An aspartate projected from a short loop at the edge of a β-sheet, offering a negative charge beside a largely nonpolar patch. It belonged to the target, a T9SS type A sorting domain-containing protein from Ignavibacteriota, and the binder facing it was a nanobody. All structures and binding effects described here were computed, not measured.

Target sequence: MIDILNQAYLLLQNYLNPFNPSTIINYQIKEKGFVTLKVYDMLGKEVATLVNNTQESGRYSVELNANELPSGVYIYSLTVNDFVQNTKMTLLK

Starting nanobody: QVQLVESGGGSVQAGGSLRLSCAASGSFFRIYATGWYRQAPGKQRELVAAINSGGGTYYADFVKGRFTISRDNAKNTVYLQMNSLKPEDTAVYYCKAAATRLGDLGSVYYYWGQGTQVTVSS

Modelled complex:
């Protein structure tokens, strides 16, 4: 059994994929918590931090501007307290 | 696979202190968050505190001010310092970690320890 506890899911959406050079990342916070939204390359290197603060429950949008990043696949990682979700996105310049 | 081992539980009188440890071992790329949960007999497991890889922390309202969560990255260990313990804190305490595996950075897996008993007597 992967998870037997009742846990909130946060919907994290990528506006455009593949994107160039900007995209909108949408997410939802079910409960107030300390939120990070970070971007990693496929080697696991952190290349951006988009959110790093406490947020109330609600829906949010944040823009990633990847002008300084090379084309490739990236991971964006949402963390709210102990909830974590990773999603892939593709930058195609 | 990630294995989580809790330690530091035991019996203590009310007002006392205990420090729980959650040591992570095995094959993983990155642990993104670790949480401490507790479960008293007849109750559902509840989140006590959490810490993420950036150092952000969360505390449930019932324990704020008495407990402190911290992390030692060199040892892959998360601690829960529990002060001013009350009989109501009696429970099995579990750690839970959210991690990615080597070679699969897009998939987050959750791992649980087997728990450590904390008993607080009046």
């Amino acid at each position: 059994m992967i998870d037997i506890l009742n846990q909130a899911y946060l919907l994290l959406q990528n506006y455009l994929n593949p994107f160039n050079p900007s995209t909108i990342i949408n997410y939802q916070i079910k409960e107030k918590g300390f939120v990070t939204l970070k971007v990693y390359d496929m080697l696991g290197k952190e290349v951006a931090t988009l959110v790093n603060n406490t947020q109330e429950s609600g829906r949010y949008s944040v823009e990633l501007n990847a002008n300084e990043l090379p084309s490739g696949v990236y991971i964006y990682s949402l963390t709210v307290n102990d909830f974590v979700q990773n999603t892939k996105m593709t930058l195609l310049k | 696979q990630v294995q989580l081992v809790e330690s530091g539980g035991g019996s203590v009188q009310a007002g006392g202190s205990l420090r729980l440890s959650c040591a992570a071992s095995g094959s993983f790329f990155r642990i993104y968050a670790t949480g401490w949960y507790r479960q008293a007999p007849g109750k559902q497991r509840e989140l006590v505190a959490a810490i993420n890889s950036g150092g952000g922390t969360y505390y449930a309202d019932f324990v704020k001010g008495r407990f402190t969560i911290s992390r030692d990255n060199a040892k892959n260990t998360v601690y829960l310092q529990m002060n001013s313990l009350k009989p109501e804190d009696t429970a099995v305490y579990y750690c839970k970690a959210a991690a990615t595996r080597l070679g699969d950075l897009g998939s987050v897996y959750y791992y649980w320890g087997q728990g450590t008993q904390v008993t607080v007597s009046s």

Numbering runs sequentially along each chain, not by an antibody scheme. The aspartate, target Asp82, formed a salt bridge with binder Lys96 and a hydrogen bond with binder Tyr37. CDR1 lay over target Tyr40 and Gly44, CDR2 met target Asn81, and CDR3 followed the target strand bearing Val84 and Asn86. Each variant was made from the current lead, the best design up to then, and compared with it.

The first variant combined F28T and Y32R in CDR1. Phe28 had no steady contact, while Tyr32 packed against target Tyr40 and Val84 and hydrogen-bonded to Asn86. According to the structural model, the pair decreased binding. Arg32 kept target Val84 and bonded to Ser77, but binder Phe29 and Arg30 lost their contacts, suggesting that the tyrosine had helped seat the loop.

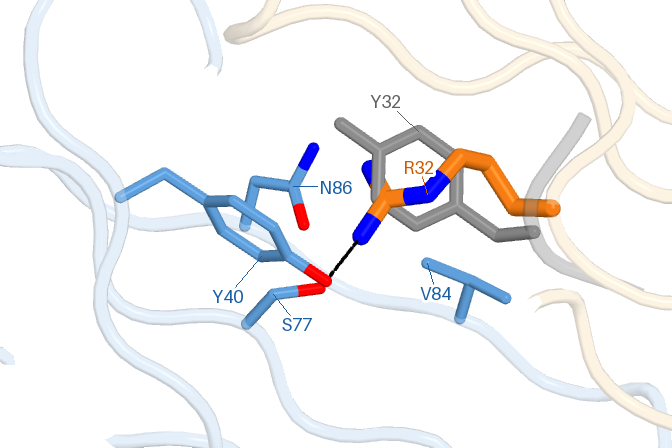
Y32R is shown with target Tyr40, Ser77, Val84 and Asn86; in close-ups the old side chain is gray, the new one orange and the target's residues blue. These views use one predicted model apiece and draw its polar contacts as dashes; the text follows the consensus of the predictions, so the two can differ.

F29I and Y32N replaced the phenyl ring resting on target Gly44 and the same tyrosine. Carrying both, the binder formed a weaker predicted interaction than the current lead. Ile29 found no steady partner, and Asn32 retained only target Val84. Either swap could have been responsible, since each removed a flat packing surface.

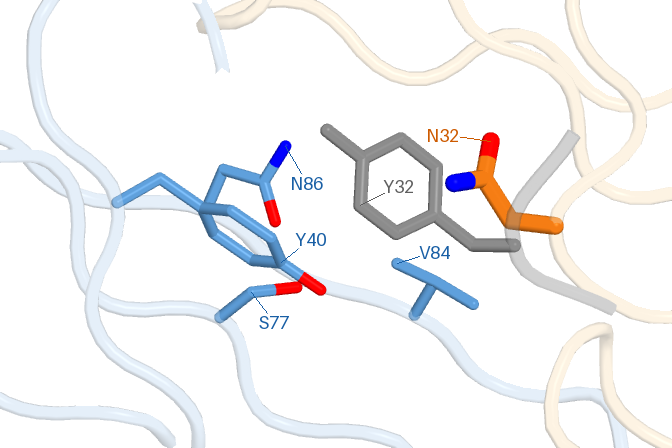
Y32N is shown with target Tyr40, Ser77, Val84 and Asn86.

G35Q and A50E changed two small residues: Gly35 of CDR1 grazed target Asp82, and Ala50 of CDR2 packed on Asn81 and Asp82. The modelled association was strongly disfavored. No reliable pose emerged, so crowding of the target loop and repulsion between binder Glu50 and the aspartate remained conjectures.

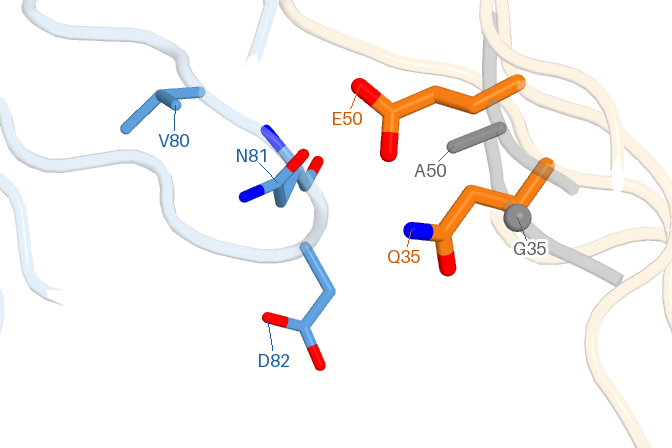
A50E and G35Q are shown with target Val80, Asn81 and Asp82.

G35L altered only the glycine beside target Asp82. The computed verdict was greatly reduced binding. Again the binder could not be placed with confidence. As polar glutamine and nonpolar leucine had both accompanied this result, lack of room was the likeliest explanation.

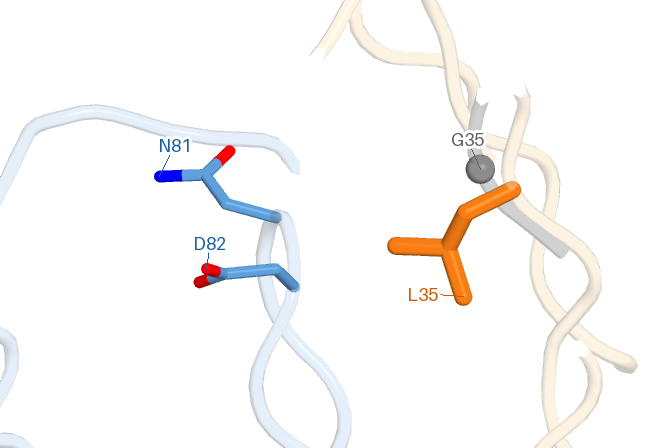
G35L is shown with target Asn81 and Asp82.

G106L added a side chain in CDR3, where glycine had brushed target Ile75 and Asn86. This variant outperformed the current lead in the prediction and replaced it. Leu106 packed against target Asn86 and Thr87, probably covering surface that glycine had left bare.

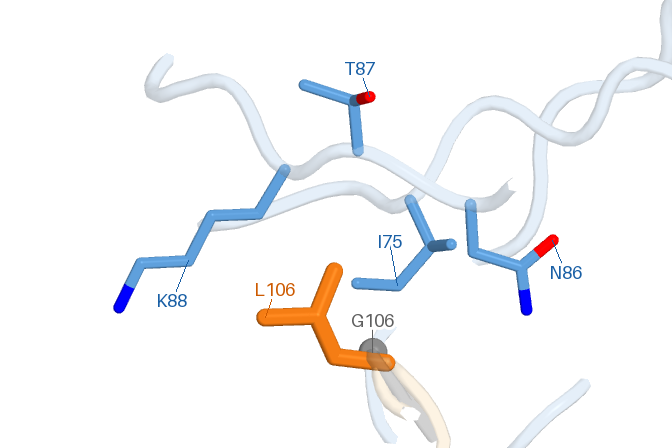
G106L is shown with target Ile75, Asn86, Thr87 and Lys88.

G56Y came with L105V. Gly56 of CDR2 lay lightly against target Phe34; Leu105 of CDR3 packed on Met42 and bonded to Asn86 through its own backbone. In the model, the swaps sharply decreased binding. Tyr56 engaged target Phe34 and hydrogen-bonded to target Asn52. Val105 kept the backbone bond but exchanged target Met42 for Ile75, and binder Val108 left Asn86. The added CDR2 contacts did not rescue the pair, and the cost could not be assigned to either swap.

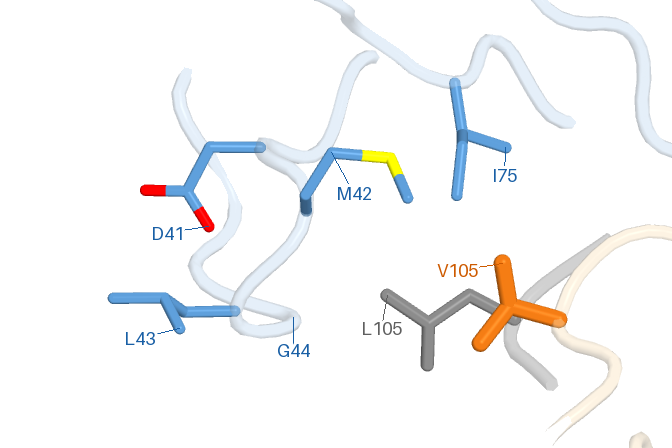
L105V is shown with target Asp41, Met42, Leu43, Gly44 and Ile75.

Y110W replaced a CDR3 tyrosine that hydrogen-bonded to the backbone of target Val84. The resulting interaction was predicted to be weaker than the current lead's. Trp110 packed on that valine without the bond, so a well-placed hydroxyl seemed worth more than a larger ring.

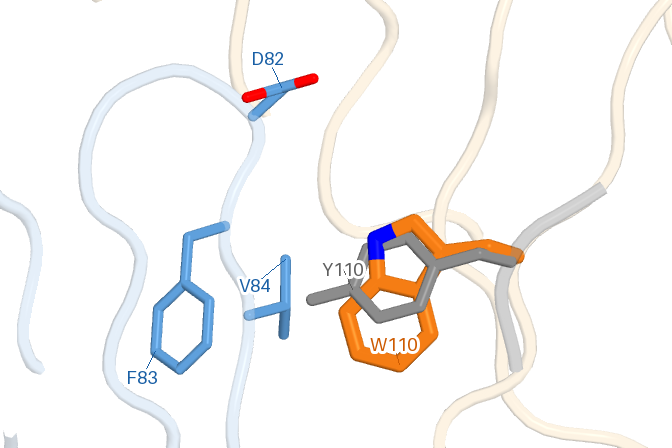
Y110W is shown with target Asp82, Phe83 and Val84.

T57H and A98N changed a CDR2 threonine skimming target Phe34 and a CDR3 alanine packed on Val84. For this binder, the computed association was heavily disfavored. His57 stayed peripheral. Asn98 kept target Val84 and bonded to the backbone of Asp82, which binder Leu47 now also touched, but binder Tyr110 lost its hydrogen bond. A polar amide may have fitted poorly where a methyl group had sufficed.

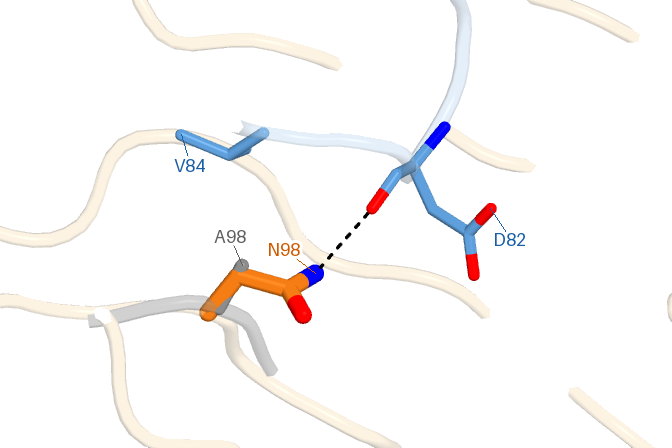
A98N is shown with target Asp82 and Val84.

F28T returned with Y110D, changing the phenylalanine without a steady partner and the tyrosine bonded to target Val84. The predicted verdict was much reduced binding. Neither new residue held a contact, and binder Phe29 left target Gly44. Like tryptophan, aspartate failed to preserve the bond, and its charge may have been unwelcome near target Asp82, though F28T could have contributed.

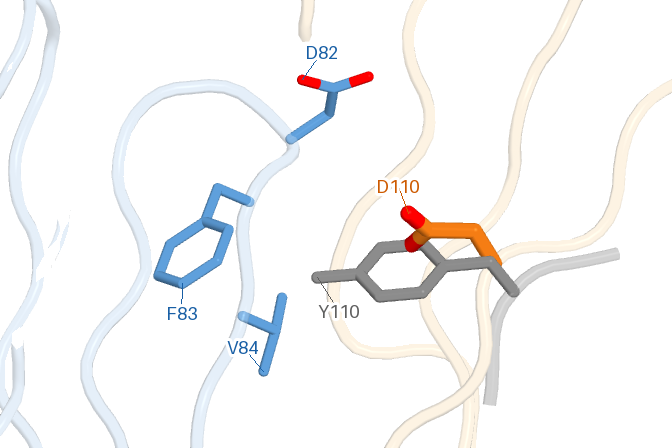
Y110D is shown with target Asp82, Phe83 and Val84.

T34R and L105A replaced a CDR1 threonine at the fringe of target Asp82 and the leucine on Met42. The variant underperformed the current lead in the model. Arg34 formed no salt bridge despite its complementary charge. Ala105, like valine, kept the backbone bond and touched target Ile75 instead of Met42, while binder Phe29, Ala50 and Val108 lost packing. Leucine's reach may have mattered, although neither shortening was tested alone.

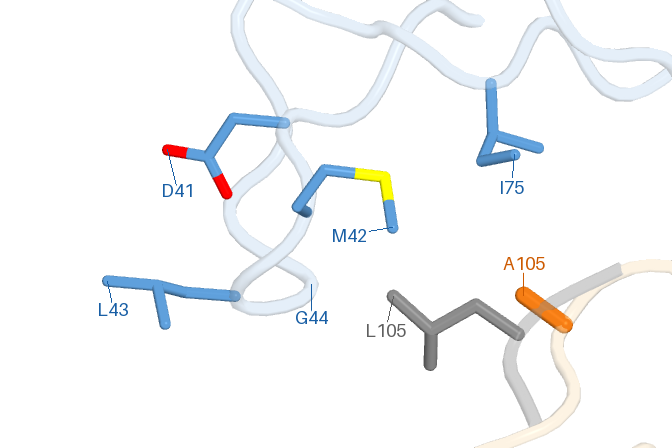
L105A is shown with target Asp41, Met42, Leu43, Gly44 and Ile75.

R30Q was paired with T57I. Arg30 of CDR1 lay on target Tyr40 and hydrogen-bonded to the Gly44 backbone, while Thr57 only skimmed Phe34. According to the model, binding decreased. Gln30 scarcely reached the tyrosine and lost the bond, and Ile57 remained marginal. Arginine's length and flat, charged tip plausibly served both contacts at once.

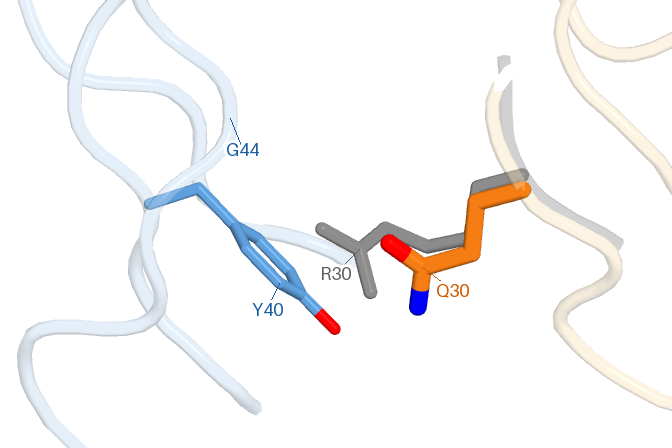
R30Q is shown with target Tyr40 and Gly44.

Y32S and L106K removed the tyrosine spanning target Tyr40, Val84 and Asn86 and the leucine on Asn86 and Thr87. With these swaps, the predicted interaction was far weaker. The pose shifted: Ser32 kept only target Val84, Lys106 barely reached Asn86 and Lys88, and binder Phe29 and Arg30 lost packing. Lost ring contacts and repulsion from target Lys88 were both possible causes.

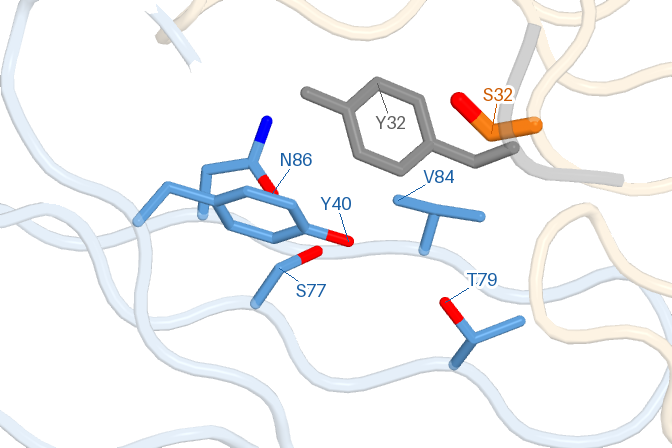
Y32S is shown with target Tyr40, Ser77, Thr79, Val84 and Asn86.

G56T changed just the CDR2 glycine bordering target Phe34. Its modelled association was disfavored relative to the current lead. Thr56 packed on that ring and binder Leu105 gained target Ile75, so the contacts did not explain the decline. The loop may have needed glycine's backbone freedom, which tyrosine would also have removed.

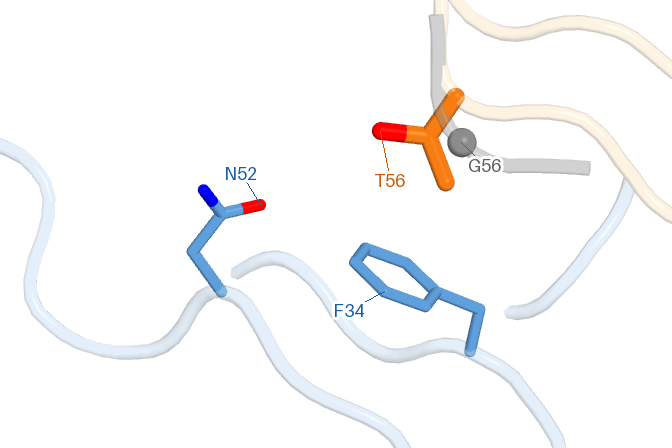
G56T is shown with target Phe34 and Asn52.

A33Y and S53V enlarged a CDR1 alanine on target Asp82 and a CDR2 serine lacking a steady partner. The computed verdict was improved binding, and this variant became the current lead. Tyr33 covered target Asn81 and Asp82, and Val53 packed on Thr36 and Lys38. Binder Asn52 now bonded to the target's Phe34 backbone and touched Thr79. Broader coverage of the sheet apparently outweighed the loss of binder Tyr37 from Asp82 and Ala50 from Asn81, though the credit belonged to the pair.

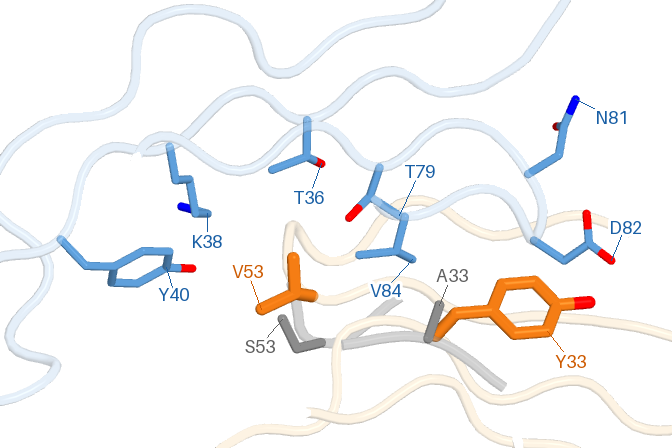
A33Y and S53V are shown with target Thr36, Lys38, Tyr40, Thr79, Asn81, Asp82 and Val84.

Y58T in CDR2 and S107K in CDR3 changed residues that had no steady target contact in the current lead. The variant was predicted to outperform it, and both swaps were carried forward. Neither new side chain engaged the target, but the backbone of binder Gly54 gained a hydrogen bond to target Asn52. Any benefit was presumably indirect, perhaps through loop positioning.

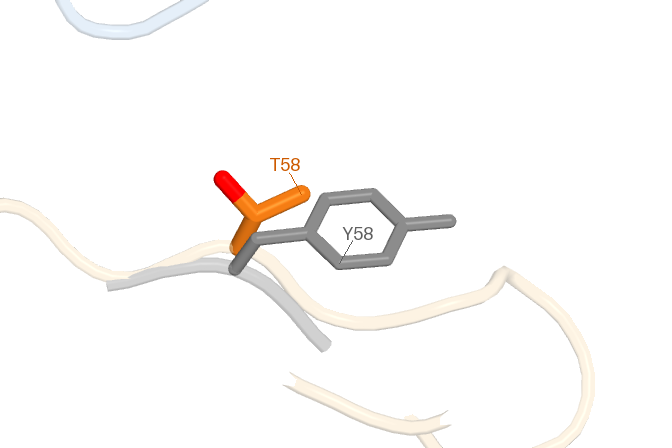
Y58T is shown, with no target residue close enough to be drawn.

G54Q replaced that CDR2 glycine, whose backbone bonded to target Asn52. The structural model indicated decreased binding. Gln54 packed on target Thr36, Lys38 and Asn52 and hydrogen-bonded to Lys38. However, the backbone bond disappeared, and binder Asn52 lost its bonds to target Phe34 and Thr36 and its packing on Thr79. The new side chain seemed to have displaced a better arrangement.

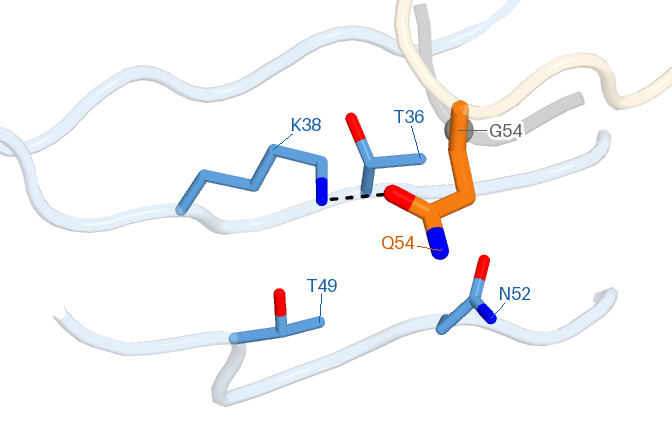
G54Q is shown with target Thr36, Lys38, Thr49 and Asn52.

K96L and L106I altered the lysine paired with target Asp82 and the leucine now resting on Ile75, Asn86, Thr87 and Lys88. Carrying them, the binder formed a much weaker predicted interaction. Leu96 touched target Ile4 and Ile106 touched Tyr15, both outside the original site, and CDR2 contacts were lost. Removing the salt bridge plausibly unmoored the binder, although the change in branching at position 106 may have shared the blame.

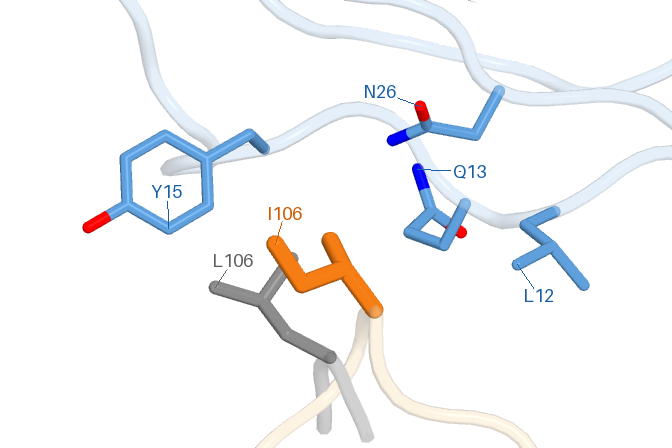
L106I is shown with target Leu12, Gln13, Tyr15 and Asn26, the old binder laid onto the new pose.

G54N and T100S changed the glycine bonded to target Asn52 and a CDR3 threonine grazing Asn86. The computed association was strongly disfavored. Ser100 remained marginal, while Asn54 packed on target Thr36 and hydrogen-bonded to Lys38 and Asn52. As with glutamine, binder Asn52 lost target Phe34 and Thr79, again suggesting that a side chain here disturbed its neighbor.

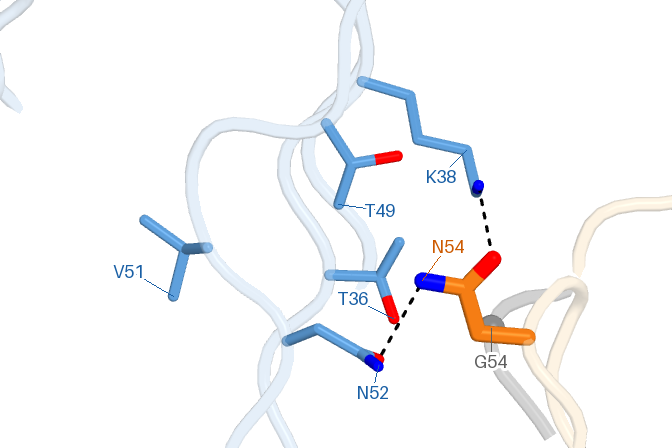
G54N is shown with target Thr36, Lys38, Thr49, Val51 and Asn52.

The best design overall carried A33Y, S53V, Y58T, G106L and S107K. It was predicted to bind far better than the starting nanobody, with a confidently modelled interface.

Final nanobody: QVQLVESGGGSVQAGGSLRLSCAASGSFFRIYYTGWYRQAPGKQRELVAAINVGGGTTYADFVKGRFTISRDNAKNTVYLQMNSLKPEDTAVYYCKAAATRLGDLLKVYYYWGQGTQVTVSS

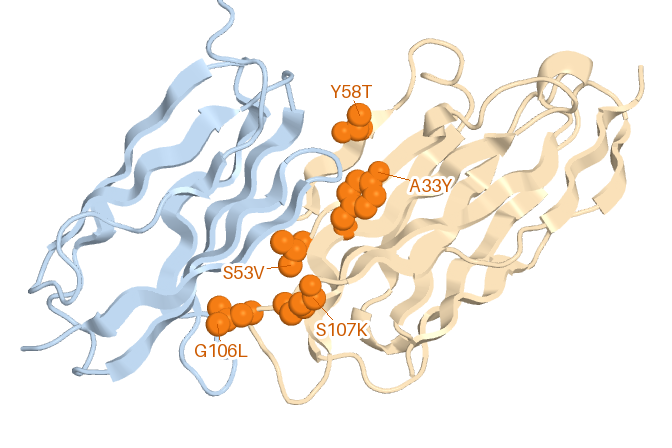
The whole final complex is shown with the target pale blue, the binder pale orange and the side chains that differ from the start as orange spheres.

The predictions favored a binder that met target Asp82 with a positive charge, Lys96, and covered its loop with a ring, Tyr33. Along the adjoining target strand, they favored a small Ala98 on Val84, the Tyr110 hydroxyl on the backbone, and leucines at binder positions 105 and 106 spanning target Met42, Ile75 and Asn86 to Lys88. In CDR1, the preferred set was Phe29 and Arg30 at target Gly44 and Tyr40, with Tyr32 bridging Val84 and Asn86. CDR2 did best with a compact Val53 on target Thr36 and its own Asn52 free to bond to the sheet. Among these preferences, only Leu106 and Tyr110 were tested by single swaps.

The models argued against side chains at binder glycines 35, 54 and 56 and, less certainly, against acids near target Asp82 or a lysine facing target Lys88. New contacts were a poor guide on their own, especially when they came at the expense of existing hydrogen bonds to backbone atoms.